# Editing a minibinder for a cyanobacterial chemoreceptor zinc-binding protein

The target is a chemoreceptor zinc-binding domain-containing protein from Cyanophyceae.

Target sequence: MVNFSLAKAKHAIWNVKLTTFIGCNNAAAPENCLVSYRDCQFGKWLYTQGLSGYRTLAEMREIELVHRQLHQMALEVIQLKEANQIQMAQEKVIEMQIVSQRMMQLMDKVAQTATVSSQN

Starting minibinder sequence: SEEKKKIIKEIFKEILDVLIILYGNQGSKIIKKFKKIFKRYEKKEKKMSEKELKLTEKRLAKLAEAASKYDEKEIDEVLKDFE

Computed backbone of the complex, before any changes:
């Protein structure tokens, strides 16, 4: 059984770590904030279990697209902070949070579909 | 399974890191309560049923989501459910 709850937790943790990097002048090394879309803990779940289990669902394909979009936006946020454009980085994070909420809603839909299928 | 328990433990540790970043300079009651919950999980994990593990996973996901919104009230509510 694919574990959507833990996948959502991994994504939420990633979001907080990126957001706190922007607001903290003593931010940790870029490694905590510079993880490729395949190498973050959500990405590892997605490409090893999520897509292999639920590839045929349109919502799962959309999750993959949105996840890659989030990582591109995260790179932009990091570049803006490194350029000392903190207000612009914060504005980009707000956009990311909207996209992240959409991904979380898609995750809920896929999980609901998976639950119905296993009960039947 | 042992893999699921490993992942749950990793998420506990990561949420603790997040809570320390958010509240750690003040001796936060949130951090103290979460540490107590984590210790309780570590003592109980070998005896936990699949239903109990699923509930733990759901609560960890809710807690991580609340932290991502910086919603201290929601964090407190989820911690109460954990108790």
């Amino acid at each position: 059984m694919v574990n959507f709850s833990l996948a959502k937790a991994k994504h939420a943790i990633w979001n907080v770590k990126l957001t706190t990097f922007i607001g903290c002048n003593n931010a940790a090394a870029p490694e905590n904030c510079l993880v490729s879309y395949r190498d973050c803990q959500f990405g590892k779940w997605l490409y090893t279990q999520g897509l292999s289990g639920y590839r045929t669902l349109a919502e799962m394909r959309e999750i993959e697209l949105v996840h890659r979009q989030l990582h591109q936006m995260a790179l932009e946020v990091i570049q803006l902070k490194e350029a000392n454009q903190i207000q612009m980085a914060q504005e980009k994070v707000i956009e990311m949070q909207i996209v992240s909420q959409r991904m979380m809603q898609l995750m809920d839909k896929v999980a609901q579909t998976a639950t119905v299928s296993s009960q039947n | 399974s042992e893999e699921k328990k490993k992942i749950i433990k990793e998420i506990f540790k990561e949420i603790l890191d997040v809570l320390i970043i958010l509240y750690g300079n003040q001796g936060s009651k949130i951090i103290k309560k979460f540490k107590k919950i984590f210790k309780r999980y570590e003592k109980k994990e070998k005896k936990m049923s699949e239903k109990e593990l699923k509930l733990t996973e759901k609560r960890l996901a809710k807690l991580a989501e609340a932290a991502s919104k910086y919603d201290e009230k929601e964090i407190d509510e989820v911690l109460k459910d954990f108790e």

All structures and binding effects described here are predicted by computation, and none is measured.

## Trial 1

What does A64L, in the binder's third helix, do to the starting design?

Prediction: The edit is predicted to destabilize the complex severely. Binder A64 rests against target A9, and with leucine there is no reliable bound arrangement. Facing alanines let helices approach closely, so the larger side chain probably lacks room. The starting design stays.

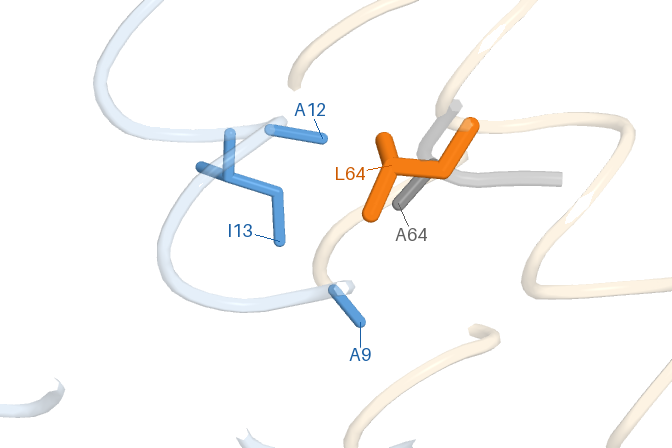
A64L is shown near target A9, A12 and I13, with the old side chain gray, the new one orange and target residues blue. Dashes in these pictures mark polar contacts in a single prediction; the text goes by what most predictions agree on, which may be fewer bonds.

## Trial 2

How does the design respond to I21L in the binder's first helix?

Prediction: Predicted binding is essentially unchanged. Binder I21 lies against target T20, whereas leucine makes no lasting contact. Elsewhere, binder Y70 gains a hydrogen bond to target T19. The changes may offset each other, or the isoleucine may contribute little. The edit is not kept.

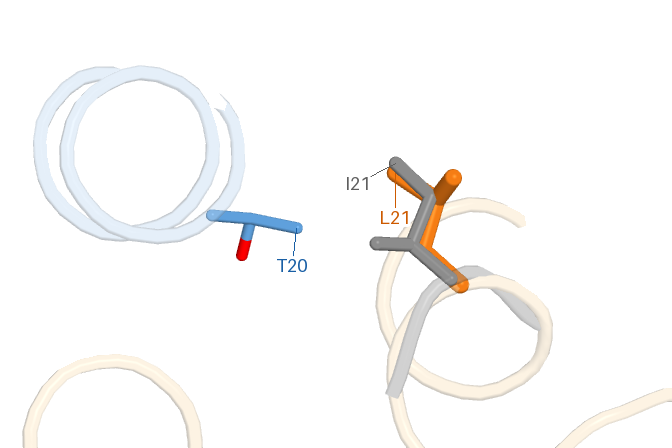
I21L is shown beside target T20.

## Trial 3

What follows from E57R, a charge reversal in the binder's third helix?

Prediction: The variant is a far poorer predicted binder. Binder E57 hydrogen-bonds to target N3 and touches target L6, but the arginine variant cannot be placed with confidence. Arginine is longer and cannot accept a hydrogen bond as glutamate does, which may make it a poor fit here. The edit is dropped.

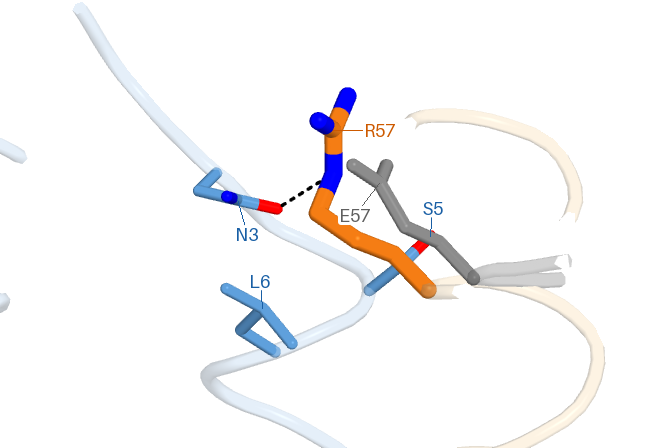
E57R appears with target N3, S5 and L6.

## Trial 4

What happens with I11F+L60K, in the binder's first and third helices?

Prediction: The modelled interface deteriorates sharply. Binder I11 nestles among target L6, A9 and K10, while binder L60 only grazes target A9. After the edits, no dependable complex emerges. An aromatic ring could crowd the first site, and lysine could bring charge into nonpolar surroundings, but neither effect is isolated. Both edits are discarded.

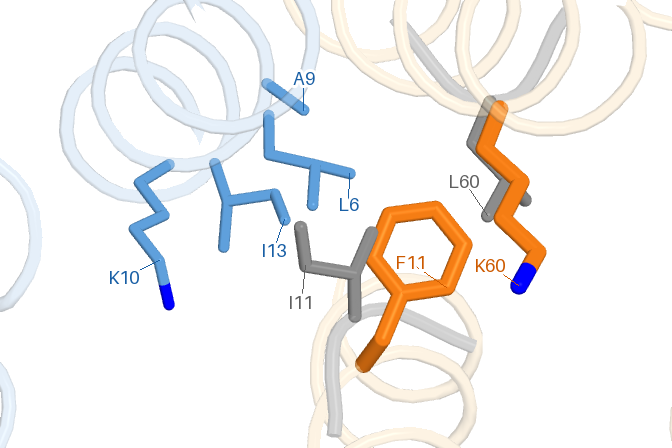
I11F+L60K is laid onto the earlier design's pose, with target L6, A9, K10 and I13.

## Trial 5

How does the binder fare with I11L+S68I, again in its first and third helices?

Prediction: It is predicted to bind much more weakly. Beforehand, binder I11 meets target L6, A9 and K10, and binder S68 meets target A12. Afterward, the binder's placement is too uncertain to assign contacts. Isoleucine branches close to the backbone and may fit awkwardly at position 68, though the reshaped side chain at 11 could also matter. The starting design remains the best design so far.

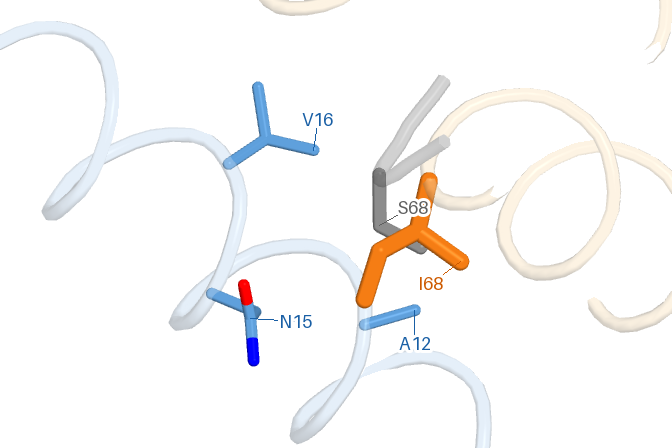
S68I is drawn with target A12, N15 and V16.

## Trial 6

What is the effect of K4L+E10Y+V18W, all in the binder's first helix?

Prediction: The combination is predicted to impair binding greatly. Binder K4 and E10 only brush target N3 and K10, respectively, while binder V18 sits against target V16 and K17. The variant has no trustworthy bound structure. Bulky tryptophan at an already packed site is a plausible cause, but the other edits may share responsibility. None is kept.

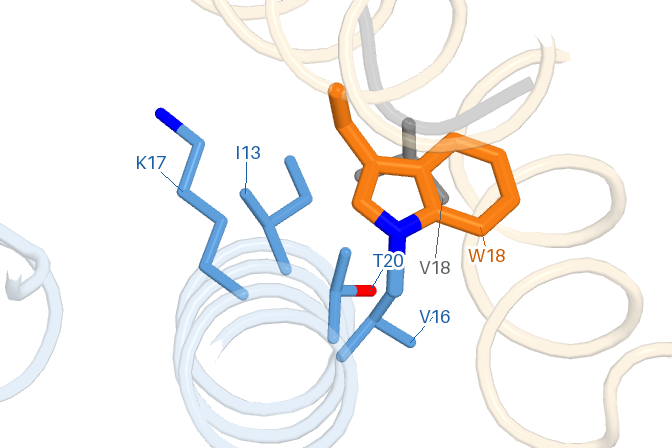
V18W is shown with target I13, V16, K17 and T20.

## Trial 7

What does E57D+A61Y, in the binder's third helix, do to the complex?

Prediction: The pair is predicted to destabilize it strongly. Binder E57 reaches target N3 and L6, and binder A61 lies against target S5, but the edited binder finds no convincing position. Aspartate keeps the charge with less reach, while tyrosine needs much more space than alanine. Either could upset the fit, and both are set aside.

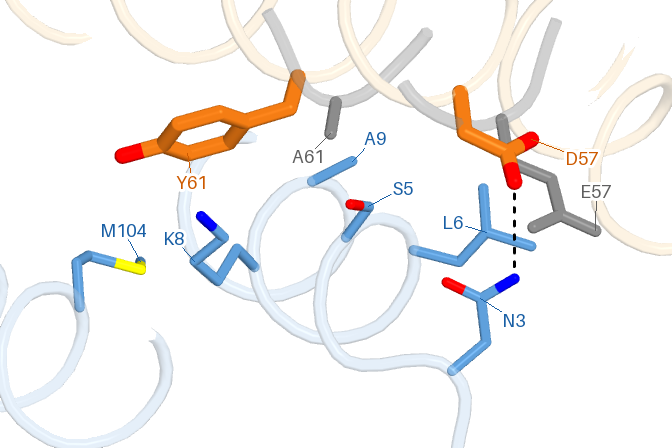
E57D+A61Y appears with target N3, S5, L6, K8, A9 and M104.

## Trial 8

What happens when I7D places an acidic residue in the binder's first helix?

Prediction: The variant is predicted to bind more tightly. Binder I7 makes a nonpolar contact with target L6, whereas D7 forms a salt bridge with target K10. Binder E14 also gains a salt bridge with target K17, and binder Y70 now hydrogen-bonds to target T19 and shifts its packing to target T20. Pairing acids with the target's lysines probably helps. I7D is carried forward.

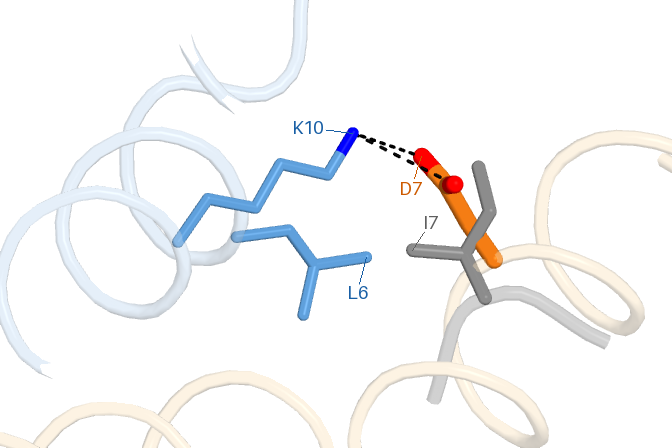
I7D is shown with target L6 and K10.

## Trial 9

With D7 in place, how does I11L+E57A affect the binder?

Prediction: The pair is predicted to impair binding. In the first helix, binder position 11 shifts from target K10 and I13 to A9 and I13. In the third, binder A57 still touches target L6 but lacks glutamate's hydrogen bond to target N3. Binder S68 also loses contact with target A12. The missing bond and altered packing may both contribute, and neither edit is retained.

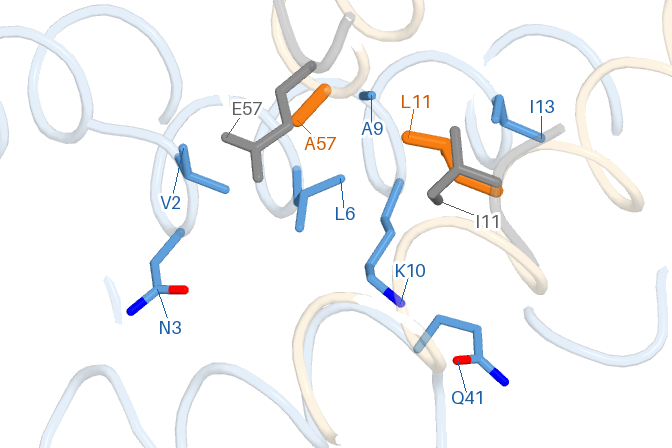
I11L+E57A is drawn with target V2, N3, L6, A9, K10, I13 and Q41.

## Trial 10

What comes of F82L in the binder's fourth helix?

Prediction: The result is a poorer predicted binder. Neither residue at position 82 touches the target consistently, yet binder D7 loses its salt bridge with target K10, while binder I11 gains contact with target L6. Direct contacts do not explain this, though a change in the binder's own packing might. F82 stays.

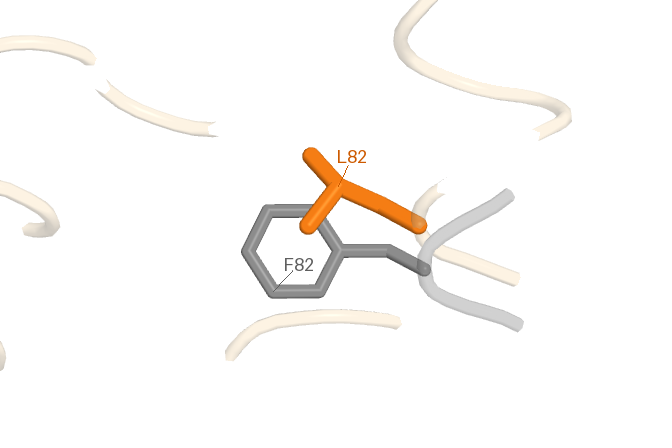
F82L is shown with no target residue close enough to be drawn.

## Trial 11

How does S68M, in the binder's third helix, change the interface?

Prediction: The modelled interface improves. Binder S68 touches only target A12, whereas methionine reaches target A12, N15, V16 and M104. Its long, flexible, nonpolar side chain seems to fill space that serine leaves open. Isoleucine may lack that adaptability, although it appears only alongside I11L. S68M joins I7D in the best design so far.

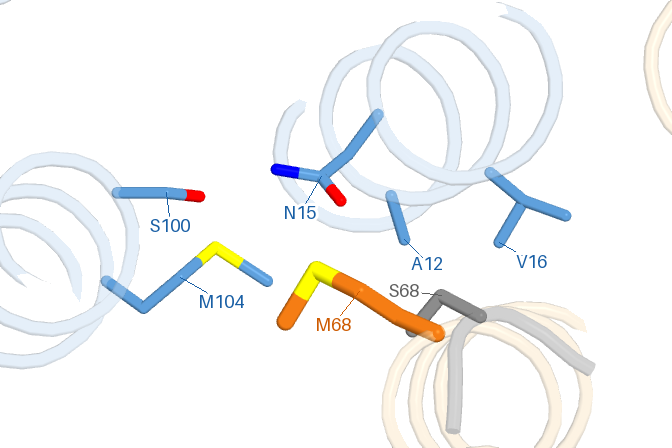
S68M appears with target A12, N15, V16, S100 and M104.

## Trial 12

What does E14N, which removes a charge from the binder's first helix, do?

Prediction: Binding is predicted to stay about the same. Both residues lie against target I13 and hydrogen-bond to target Q41. Asparagine replaces the salt bridge to target K17 with a hydrogen bond, suggesting that a neutral polar partner suffices here. The design keeps E14.

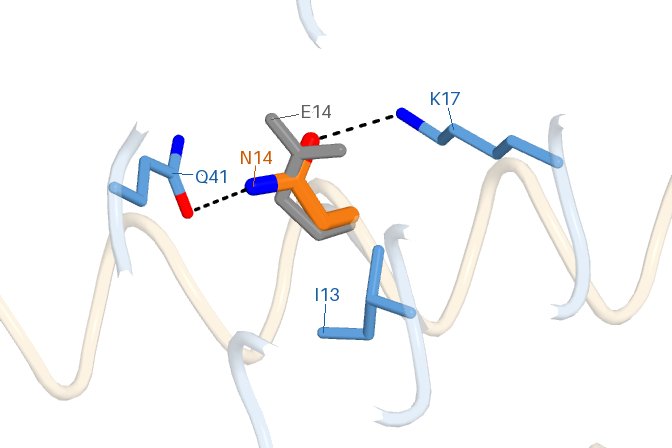
E14N is shown with target I13, K17 and Q41.

## Trial 13

How does the binder fare with V18N+Y70R, in its first helix and the loop after its third?

Prediction: The pair is predicted to stabilize the complex. Binder V18 touches target V16 and K17. Asparagine keeps the V16 contact and hydrogen-bonds to target K17 and the backbone of target I13. Binder R70 preserves tyrosine's hydrogen bond to target T19 but gives up contact with target T20.

Meanwhile, binder M68 trades target V16 for S100, and its backbone gains a hydrogen bond to target Q97. The added polar bonds may explain the gain, but neither edit can be credited alone. Both are carried forward.

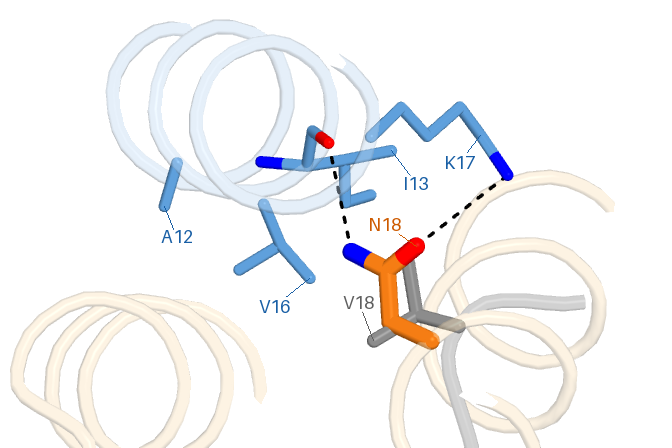
V18N is drawn with target A12, I13, V16 and K17.

## Trial 14

What is the effect of E65I in the binder's third helix?

Prediction: The variant is predicted to bind more weakly. In the best design so far, binder E65 forms a salt bridge with target K8 and touches target M104. Isoleucine touches both but cannot pair with the charge. Binder M68 also loses its backbone hydrogen bond to target Q97 and its contact with target S100. Nonpolar packing apparently cannot make up for these losses, and E65 stays.

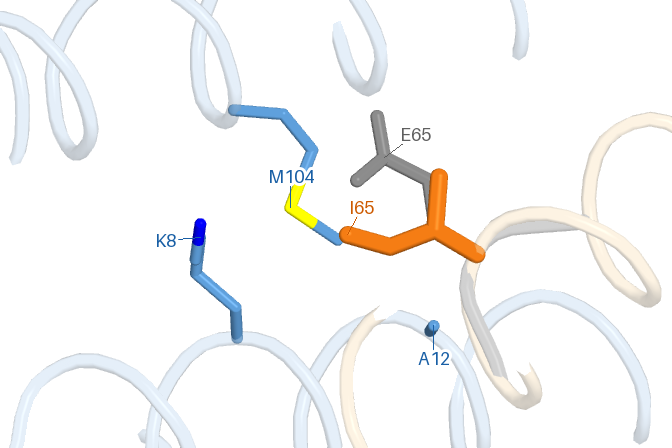
E65I appears with target K8, A12 and M104.

## Trial 15

What does E65Y do at the same binder position?

Prediction: The modelled interface deteriorates. Tyrosine gives up the salt bridge with target K8 and only skims target A12, Q101 and M104. Binder M68 again loses its links to target Q97 and S100, and binder I11 loses target A9. Both replacements at 65 suggest that glutamate's charge is useful in this setting. The edit is dropped.

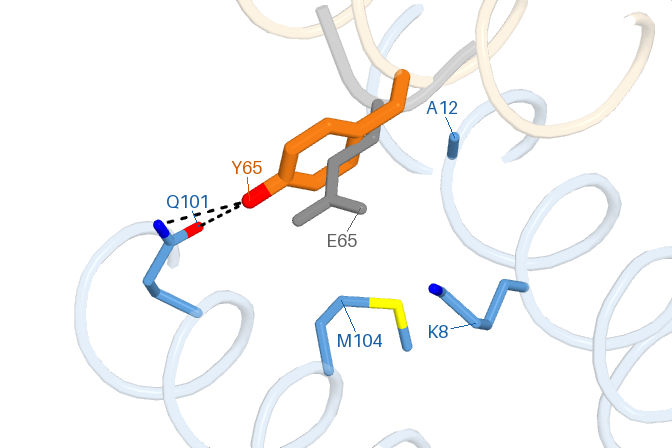
E65Y is shown with target K8, A12, Q101 and M104.

## Trial 16

What follows from I15L+I21A+K58E, spanning the binder's first and third helices?

Prediction: The variant is a better predicted binder. Binder positions 15 and 21 keep their contacts with target I13 and T20, respectively, and position 58 still only grazes target S5. Elsewhere, binder D7 loses contact with target L6, binder I11 loses target K10, and binder N18 loses its hydrogen bond to the backbone of target I13. These contacts do not explain the gain, and no single edit is isolated. All three are kept.

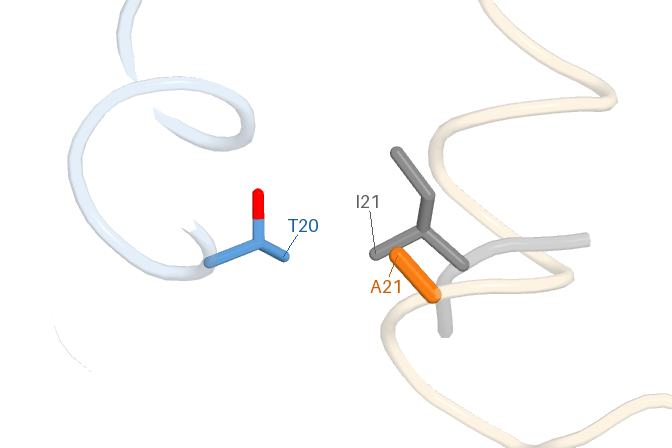
I21A is shown beside target T20.

## The final design

The overall best design carries I7D+I15L+V18N+I21A+K58E+S68M+Y70R. It is a far better predicted binder than the starting design, and its interface is modelled with confidence.

Final sequence: SEEKKKDIKEIFKELLDNLIALYGNQGSKIIKKFKKIFKRYEKKEKKMSEKELKLTEERLAKLAEAAMKRDEKEIDEVLKDFE

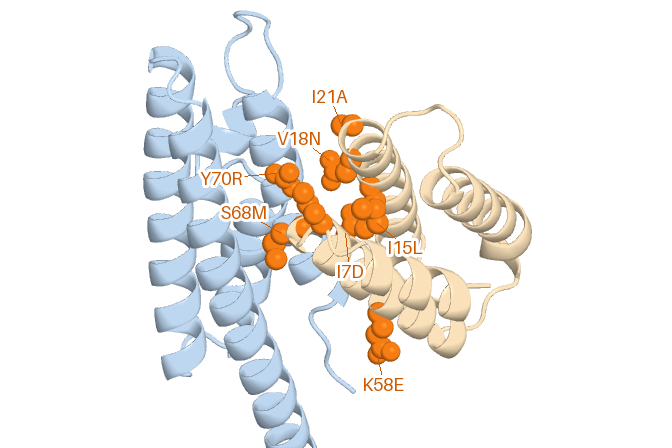
The whole final complex is shown with the target pale blue, the binder pale orange and side chains that differ from the start as orange spheres.

## What this target wants from a binder

The predictions favor two binder helices laid along a largely nonpolar stripe of the target. On the first helix, aliphatic I8, I11, L15 and L22 cover target L6, A9, I13, V16 and T20, and alanine suffices at position 21. On the third, small A61 and A64 sit against target S5 and A9, while flexible M68 reaches target A12, N15, Q97 and M104.

Around that stripe, they favor polar partners. Binder D7 pairs with target K10, and binder E14 with target K17, although asparagine does about as well at 14. Binder N18 and R70 are favored as a pair, with N18 resting on target V16. Glutamate is preferred to the alternatives tried at binder positions 57 and 65, even though their earlier polar bonds are not among the final model's steady contacts.

The predictions disfavor leucine at binder positions 64 and 82, arginine at 57, and isoleucine or tyrosine at 65. Replacing binder I11, putting large rings at 18 or 61, and placing isoleucine at 68 also look risky, but that evidence comes only from combined edits.